The target is a DUF3168 domain-containing protein from Lactobacillaceae.

Target sequence: MSPEEDLLLSVKQCLRALNVPVYDFGQQRPTKFPQIVVSLQNEQEQTDIKVLDYFLGTVAVDVYTDVANVGQAYALGRQIANAMQRLKLAEWSSKYDSSSMRKLSDNSLEGRPLTRLAYLFDIFVYGK

Starting minibinder sequence: SEEIRKASQAIAQPKRYIRRLERELAEFERSGSPGDAQQGARRLDRNRRTLGFLFWLRELAAAA

The two are predicted to dock like this:
């Protein structure tokens, strides 16, 4: 399994334990909230060094709630951050590096404003 | 061991790149190019974090 594939699948499985639906970016999703949406950002900077197999992966994790439930969004965000710091991959090794979060409004659903908490998690993935 | 050697080899390039980025960032700040300075600082931060990871990985291999 590729390190990118292991990272993404392991994150999705880890976050499903929070008992909230977890979706891929771009997947068709129902209009039921809360939701967690996960994607792998293409932000890897590879050097010319070919002697060691590693990459720095950035995982985007979005939490969506109705705007009335912003407190639930923040509570889920704290649970997600804790889970990501303890993340274990299936075949590869990982080292948690850092995270960031920004709160956004989402008006993509007509007549149903949403809160989006947009997390980025930076994780080094390396071979065993 | 081979893991220690590989990690030590991998460290050299981000060290060189960090030195170059530091020089470039100083020039951007001096010239008043805030957008270029911000991008340079972000790149510098990422390479410093990568270097820290490679040092950590080498220590891990040495302890095994």
């Amino acid at each position: 399994m590729s390190p990118e594939e292991d990272l993404l699948l392991s994150v999705k499985q880890c976050l499903r334990a929070l008992n909230v639906p977890v979706y891929d970016f771009g997947q068709q999703r129902p209009t039921k909230f809360p939701q967690i949406v996960v994607s792998l950002q293409n932000e890897q900077e590879q050097t010319d060094i070919k002697v060691l197999d590693y990459f720095l992966g950035t995982v985007a994790v979005d939490v969506y709630t109705d705007v009335a439930n912003v407190g639930q969004a923040y509570a889920l965000g704290r649970q997600i951050a804790n889970a990501m710091q303890r993340l274990k991959l299936a075949e590869w090794s990982s080292k948690y590096d850092s995270s960031s979060m920004r709160k956004l409004s989402d008006n993509s659903l007509e007549g149903r404003p949403l809160t989006r908490l947009a997390y980025l998690f930076d994780i080094f993935v390396y071979g065993k | 061991s081979e893991e220690i050697r590989k990690a030590s080899q991998a460290i050299a390039q981000p060290k060189r790149y960090i030195r170059r980025l530091e020089r470039e960032l100083a020039e951007f700040e001096r010239s008043g190019s805030p957008g270029d300075a911000q991008q340079g600082a972000r790149r510098l931060d990422r390479n410093r974090r990568t270097l820290g990871f490679l040092f950590w990985l080498r220590e891990l291999a040495a302890a095994a």

Every structure and every change in binding described here is predicted, not measured.

## Round 1

Problem: Is Q13W, in the binder's first helix, predicted to let it engage the target more strongly?

Solution: No, less strongly, so the starting sequence remains the working design, the best so far. Gln13 packs against target Thr47 and Ile49 and hydrogen-bonds to the backbone of Asp48. Tryptophan only grazes Asp48 and Val51, suggesting that this target loop suits a slender polar side chain better than a bulky ring.

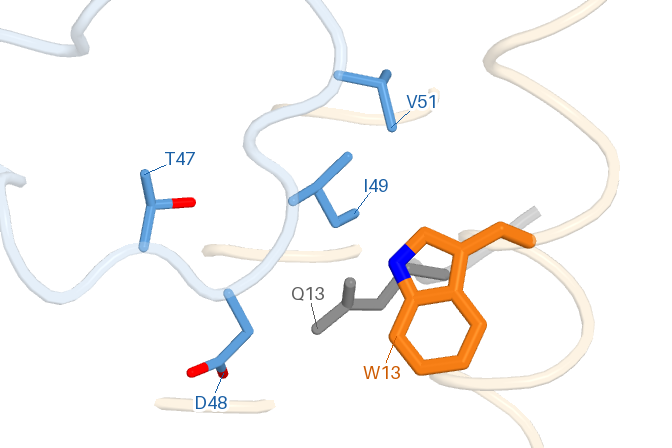
Q13W with target Thr47, Asp48, Ile49 and Val51; close-ups show the old side chain gray, the new one orange and target residues blue. Dashes in these pictures mark polar contacts in a single prediction; the discussion ignores those that don't recur across predictions.

## Round 2

Problem: Are R46I, R49M and T50F, together in the second helix, predicted to improve on the working design?

Solution: No, they are a step backward. Ile46 keeps contact with target Leu56 but loses arginine's salt bridge to Glu45. Met49 rests on Asp97 and Phe124, giving up salt bridges to Asp97 and Asp122. Phe50 touches more of the target than threonine does, yet that extra packing apparently cannot make up for the lost charge pairing.

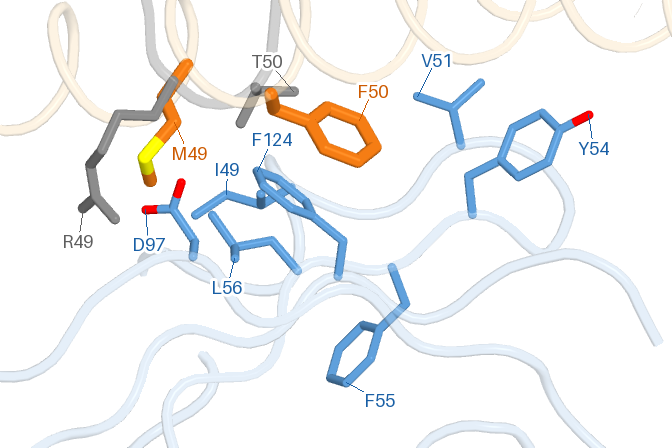
T50F and R49M with target Tyr54, Phe55, Leu56, Asp97 and Phe124.

## Round 3

Problem: Is the L60Q variant expected to be a poorer binder than the working design?

Solution: No, an equivalent one, and it is not adopted. Leu60, near the end of the second helix, only brushes target Tyr126, so little seems lost when glutamine makes no lasting contact.

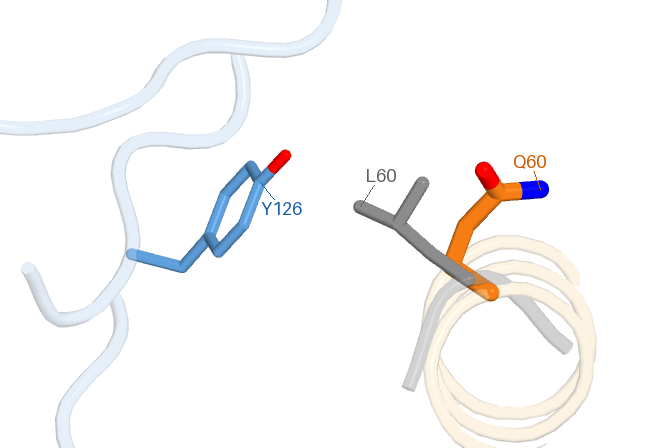
L60Q with target Tyr126.

## Round 4

Problem: Are R43H, F53I and W56Y predicted to strengthen the binder's hold?

Solution: No, they weaken it greatly, and no reliable complex emerges. In the working design, Arg43 hardly reaches target Glu45, but Phe53 lies against Tyr54, Lys95, Phe124 and Tyr126, and Trp56 against Lys95 and Tyr126. Shrinking both aromatic side chains plausibly undermines this patch, although the substitutions cannot be judged separately.

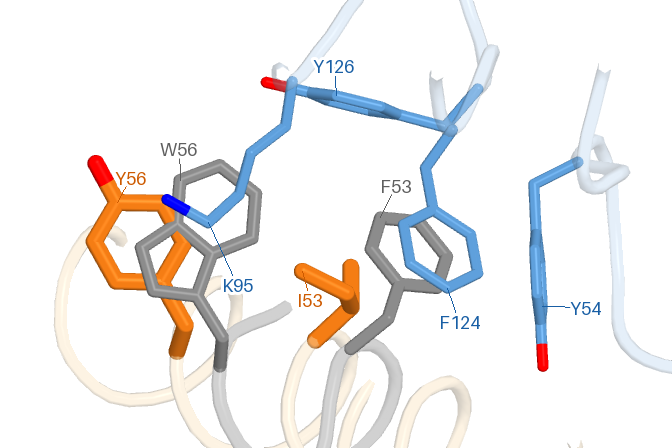
F53I and W56Y with target Tyr54, Lys95, Phe124 and Tyr126.

## Round 5

Problem: Is the W56F variant predicted to be an improvement?

Solution: No, a step backward. Phenylalanine still packs against target Lys95 and Tyr126, while binder Leu60 settles onto Tyr126 and Arg46 leaves target Leu56. The unchanged partners at position 56 do not explain the decline; tryptophan's broader ring may simply cover them better.

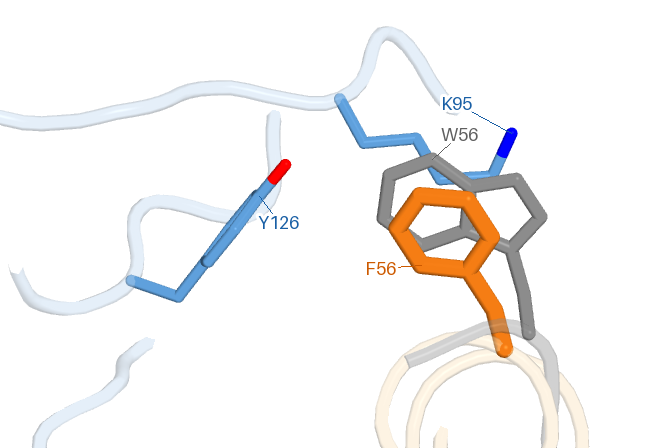
W56F with target Lys95 and Tyr126.

## Round 6

Problem: Do Q13H, L54W and W56Y make a poorer predicted binder?

Solution: Yes, far poorer, with no dependable placement on the target. They disturb Gln13's hydrogen bond to the target's Asp48 backbone, Leu54's packing on Tyr54, and Trp56's packing on Lys95 and Tyr126. Which matters most is unresolved.

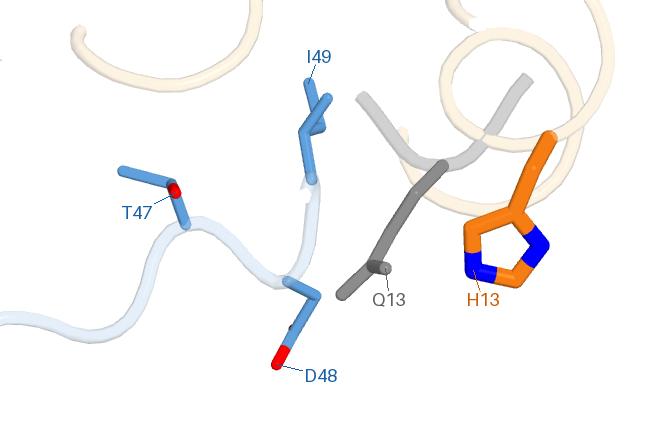
Q13H with target Thr47, Asp48 and Ile49.

## Round 7

Problem: Will A10F, R49Y and T50F give stronger modelled engagement?

Solution: No, much weaker, and the binder's position becomes uncertain. Large rings replace Ala10, which sits against target Leu52, and Thr50, which sits against Tyr54 and Phe124. Tyrosine also removes the charge that pairs binder Arg49 with Asp97 and Asp122. Crowding, lost charge or both could be responsible.

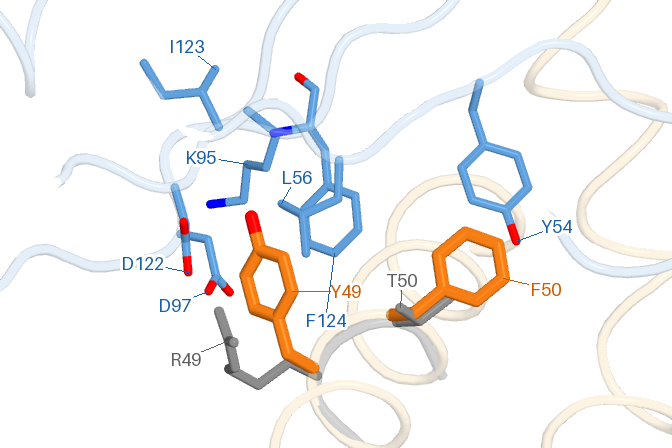
R49Y and T50F, laid onto the earlier design's pose, with target Tyr54, Asp97, Asp122 and Phe124.

## Round 8

Problem: Are Q13L, R43E and F53A predicted to improve on the working design?

Solution: No, they are a large step backward, leaving no trustworthy complex. Leucine cannot make Gln13's side-chain hydrogen bond, glutamate puts a negative charge near target Glu45, and alanine removes the ring that meets target Tyr54, Lys95, Phe124 and Tyr126. Each is a plausible contributor.

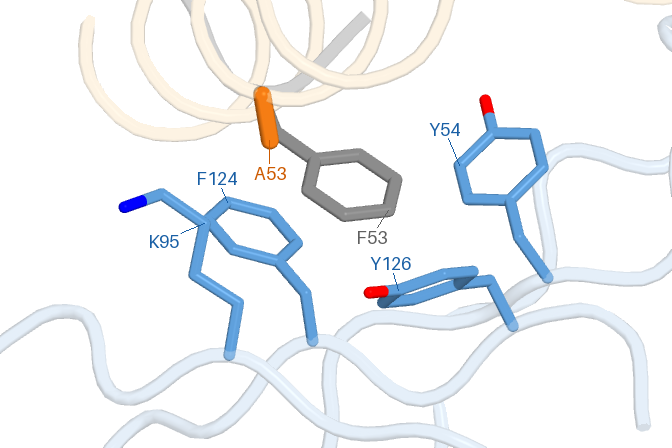
F53A with target Tyr54, Lys95, Phe124 and Tyr126.

## Round 9

Problem: Is the R43K variant expected to bind more poorly?

Solution: No, about equally, and Arg43 stays. Both side chains are positive and only skim target Glu45, so this second-helix swap changes little.

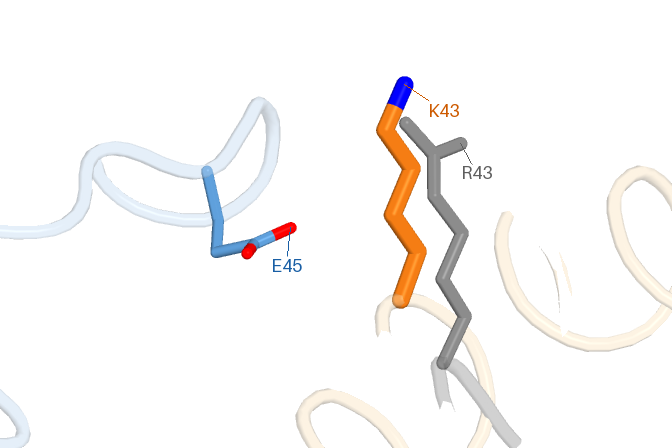
R43K with target Glu45.

## Round 10

Problem: Is R49Y alone predicted to let the binder engage more strongly?

Solution: No, far less strongly, and no convincing binding mode remains. Arg49 forms salt bridges with target Asp97 and Asp122 and a hydrogen bond with Ser98. Neutral tyrosine cannot balance those acids, so this strand surface likely needs a long, positive side chain. This substitution could by itself account for round 7.

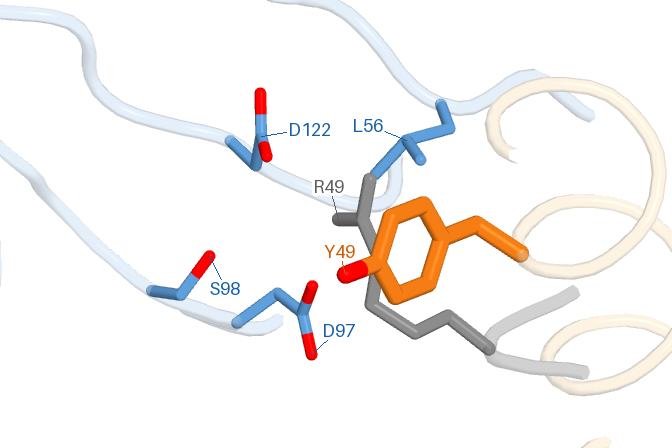
R49Y with target Leu56, Asp97, Ser98 and Asp122.

## Round 11

Problem: Is a variant with K6Y, Q9L and T50M predicted to be an improvement?

Solution: No, a step backward. Tyr6 keeps target Leu52 but loses Val51, and Leu9 also lets go of Val51. Met50 retains Phe124 while trading Tyr54 for Phe55. Greater hydrophobicity does not deliver better packing here, though no single substitution can be blamed.

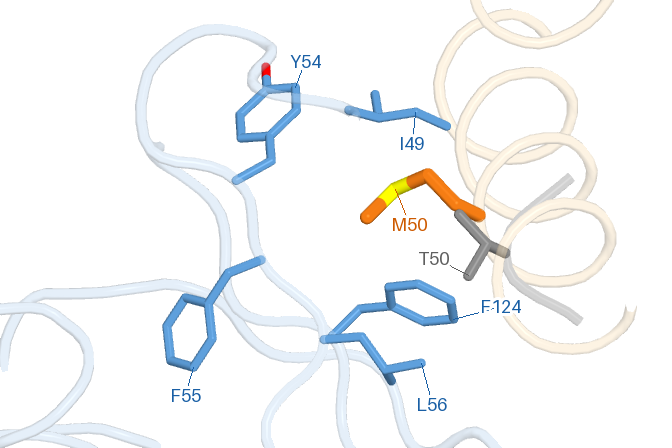
T50M with target Tyr54, Phe55 and Phe124.

## Round 12

Problem: Is the A7I variant a poorer predicted binder than the working design?

Solution: No, a better one, and it becomes the working design. Ala7, in the first helix, scarcely reaches target Leu52, whereas isoleucine packs against it. The larger branched side chain probably fills a gap beside this hydrophobic loop residue.

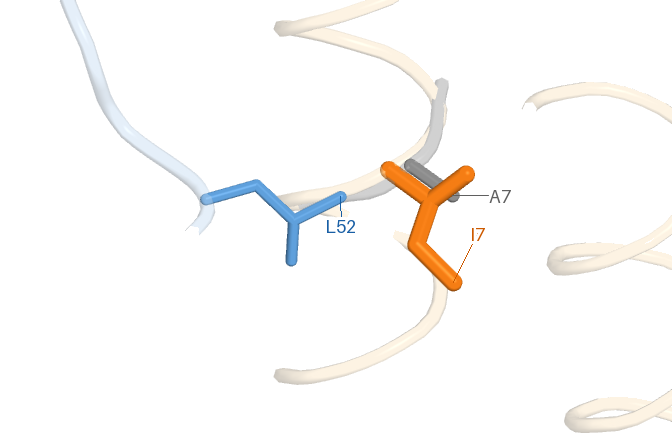
A7I with target Leu52.

## Round 13

Problem: Will Y17R, in the first helix, strengthen the computed interaction?

Solution: Yes, and it is carried forward. Tyr17 grazes target Glu45, and arginine grazes Gln46, so direct contacts explain little. A positive charge may be welcome near the loop's acidic Glu43 and Glu45.

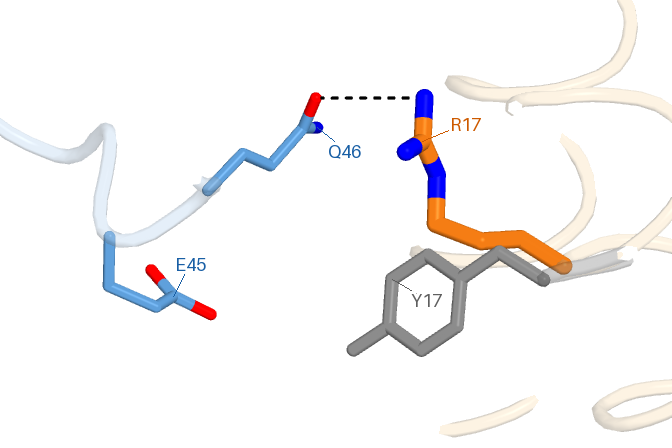
Y17R with target Glu45 and Gln46.

## Round 14

Problem: Are E3R, S31A and G35E predicted to improve on the working design?

Solution: Yes, and all three are kept. Glu3 has no stable contact, but arginine hydrogen-bonds to the backbone of target Gly127. Binder Gln9 gains packing on Val51, while Arg46 loses a salt bridge to Glu43. Positions 31 and 35 stay clear of the target, though their new residues may favor helix formation. Arg3 offers the most visible explanation, but its effect is not isolated.

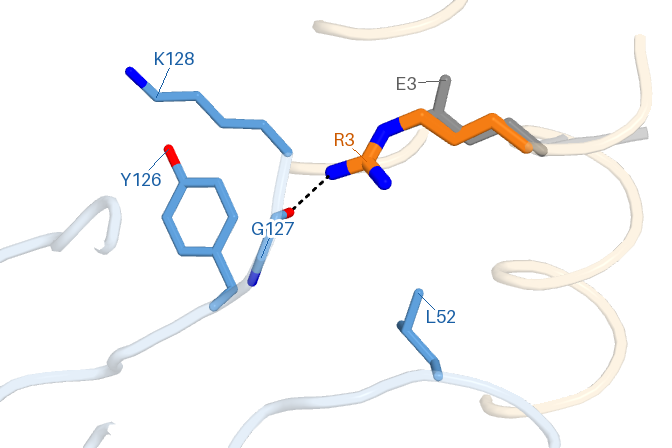
E3R with target Leu52, Tyr126, Gly127 and Lys128.

## Round 15

Problem: Is the T50A variant expected to be a poorer binder?

Solution: Yes, poorer. Thr50 packs against target Tyr54 and Phe124, whereas alanine reaches only Phe124; binder Arg17 also loses its packing on Glu45. Alanine appears too small to span the two target rings.

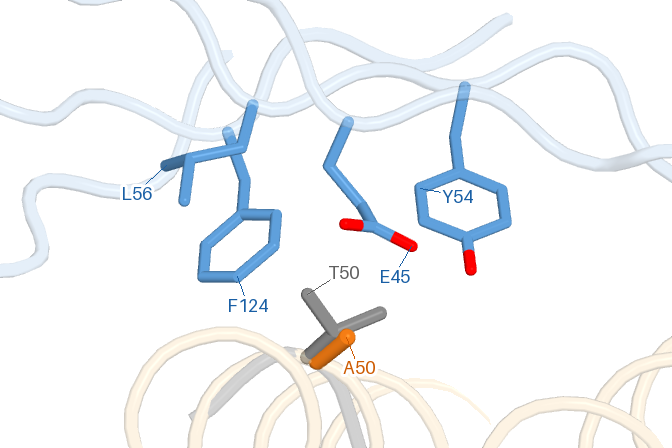
T50A with target Glu45, Tyr54, Leu56 and Phe124.

## Round 16

Problem: Is F53D predicted to let the binder engage more strongly?

Solution: No, far less strongly. Aspartate forms a salt bridge with target Lys95 and still touches Phe124, but loses Tyr54 and Tyr126 and sits near the like charge of Asp97. Binder Arg17 also loses its bonds to Glu45 and Gln46. A new salt bridge seems poor compensation for removing a ring from this aromatic patch.

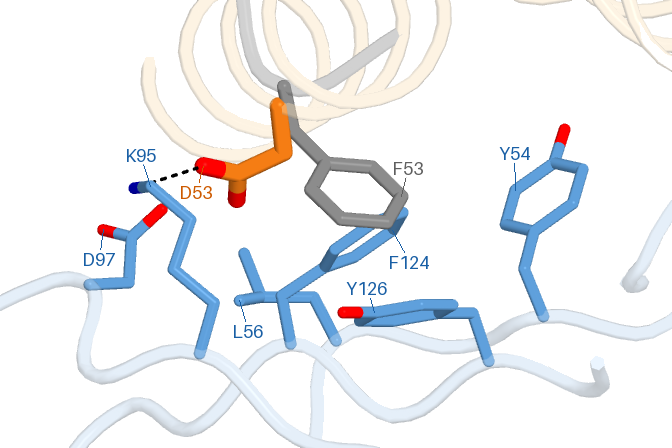
F53D with target Tyr54, Lys95, Asp97, Phe124 and Tyr126.

## Round 17

Problem: Is P14K, in the first helix, predicted to be an improvement?

Solution: No, it is roughly equal, and Pro14 stays. Proline has no lasting target contact, and lysine merely brushes Tyr54. Binder Arg46 regains its salt bridge to Glu43 and Arg17 packs on Gln46, without evident benefit.

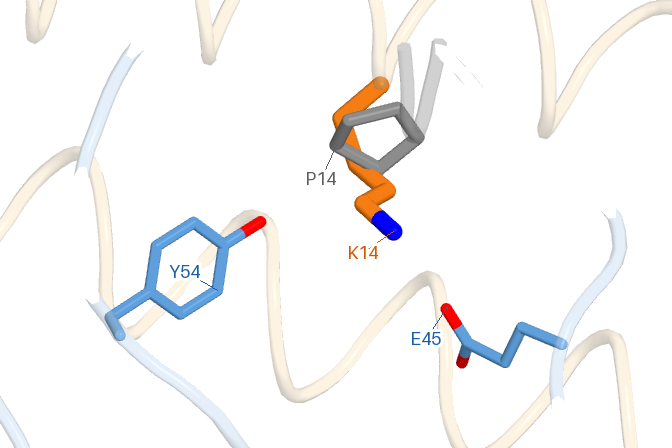
P14K with target Glu45 and Tyr54.

## Round 18

Problem: Does G52V make a poorer modelled binder?

Solution: No, an equivalent one, and it is not adopted. Although position 52 is next to binder Phe53, neither glycine nor valine holds any contact with the target, which probably explains the indifference.

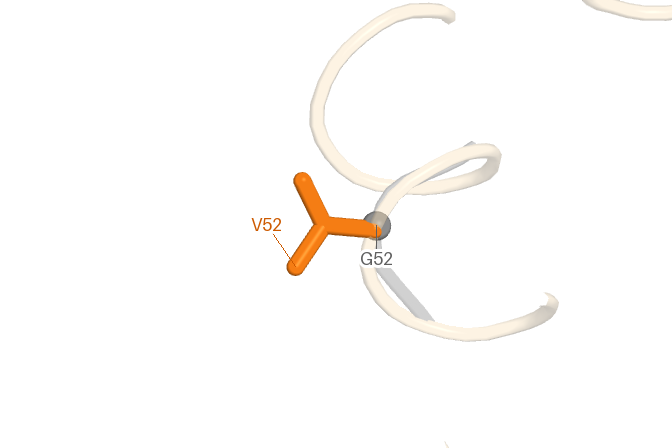
G52V, with no target residue close enough to draw.

## Round 19

Problem: Will R20E, T50A and L60Q strengthen predicted engagement?

Solution: No, they weaken it. Position 20 stays off the target, Gln60 loses a faint touch on Tyr126, and Ala50 again loses Tyr54. Binder Arg17 also drops its hydrogen bond to Gln46. T50A is the likeliest cause, since alone it lowers predicted binding and L60Q does not, but R20E is untested alone.

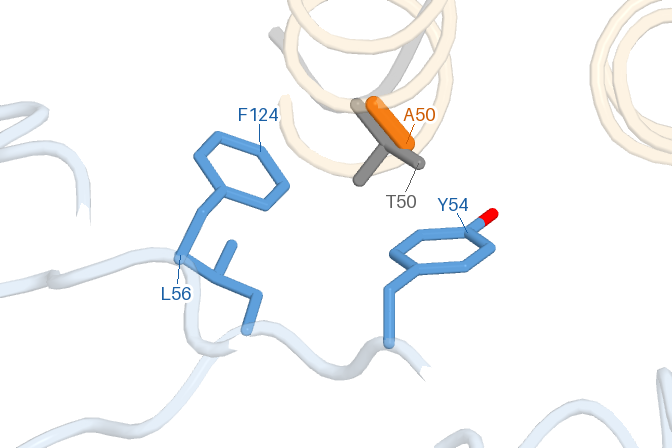
T50A with target Tyr54, Leu56 and Phe124.

## The final design

The best design is that of round 14, carrying E3R, A7I, Y17R, S31A and G35E. It is predicted to bind far better than the start, with a confidently modelled interface.

Final sequence: SERIRKISQAIAQPKRRIRRLERELAEFERAGSPEDAQQGARRLDRNRRTLGFLFWLRELAAAA

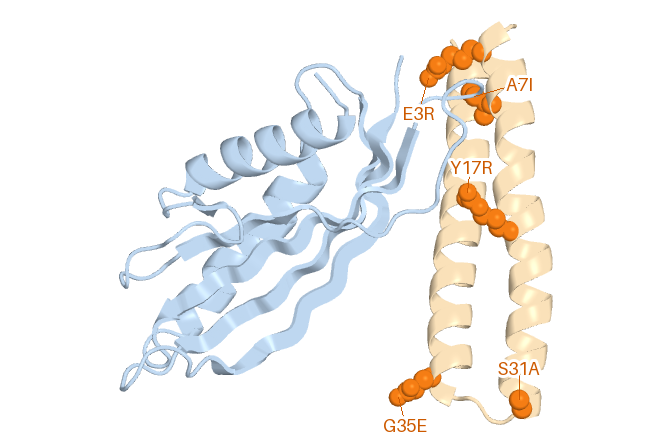
The final complex, with the target pale blue, the binder pale orange and side chains that differ from the start as orange spheres.

## What this target wants

The predictions favor a second helix that matches both the acidic and the aromatic parts of the target's strands. Arg49 supplies positive charge to target Asp97 and Asp122. Phe53 and Trp56 supply broad rings to the patch formed by target Tyr54, Lys95, Phe124 and Tyr126, flanked by binder Leu54 and Leu57. Compact Thr50 spans Tyr54 and Phe124.

Along the target's loops, they favor a branched hydrophobic residue at binder position 7, joining Ala10 against Leu52. Positive charge suits the area around target Glu45, where Arg17 and Arg43 form salt bridges in the final model. Arg3 reaches the Gly127 backbone, though its benefit is less certain.

The predictions argue against tyrosine at binder position 49, an acid at 53, a smaller ring at 56, alanine at 50 and tryptophan at 13. Trading charged or polar contacts for hydrophobic bulk fares poorly, while the single substitutions tried at 14, 43, 52 and 60 make little difference.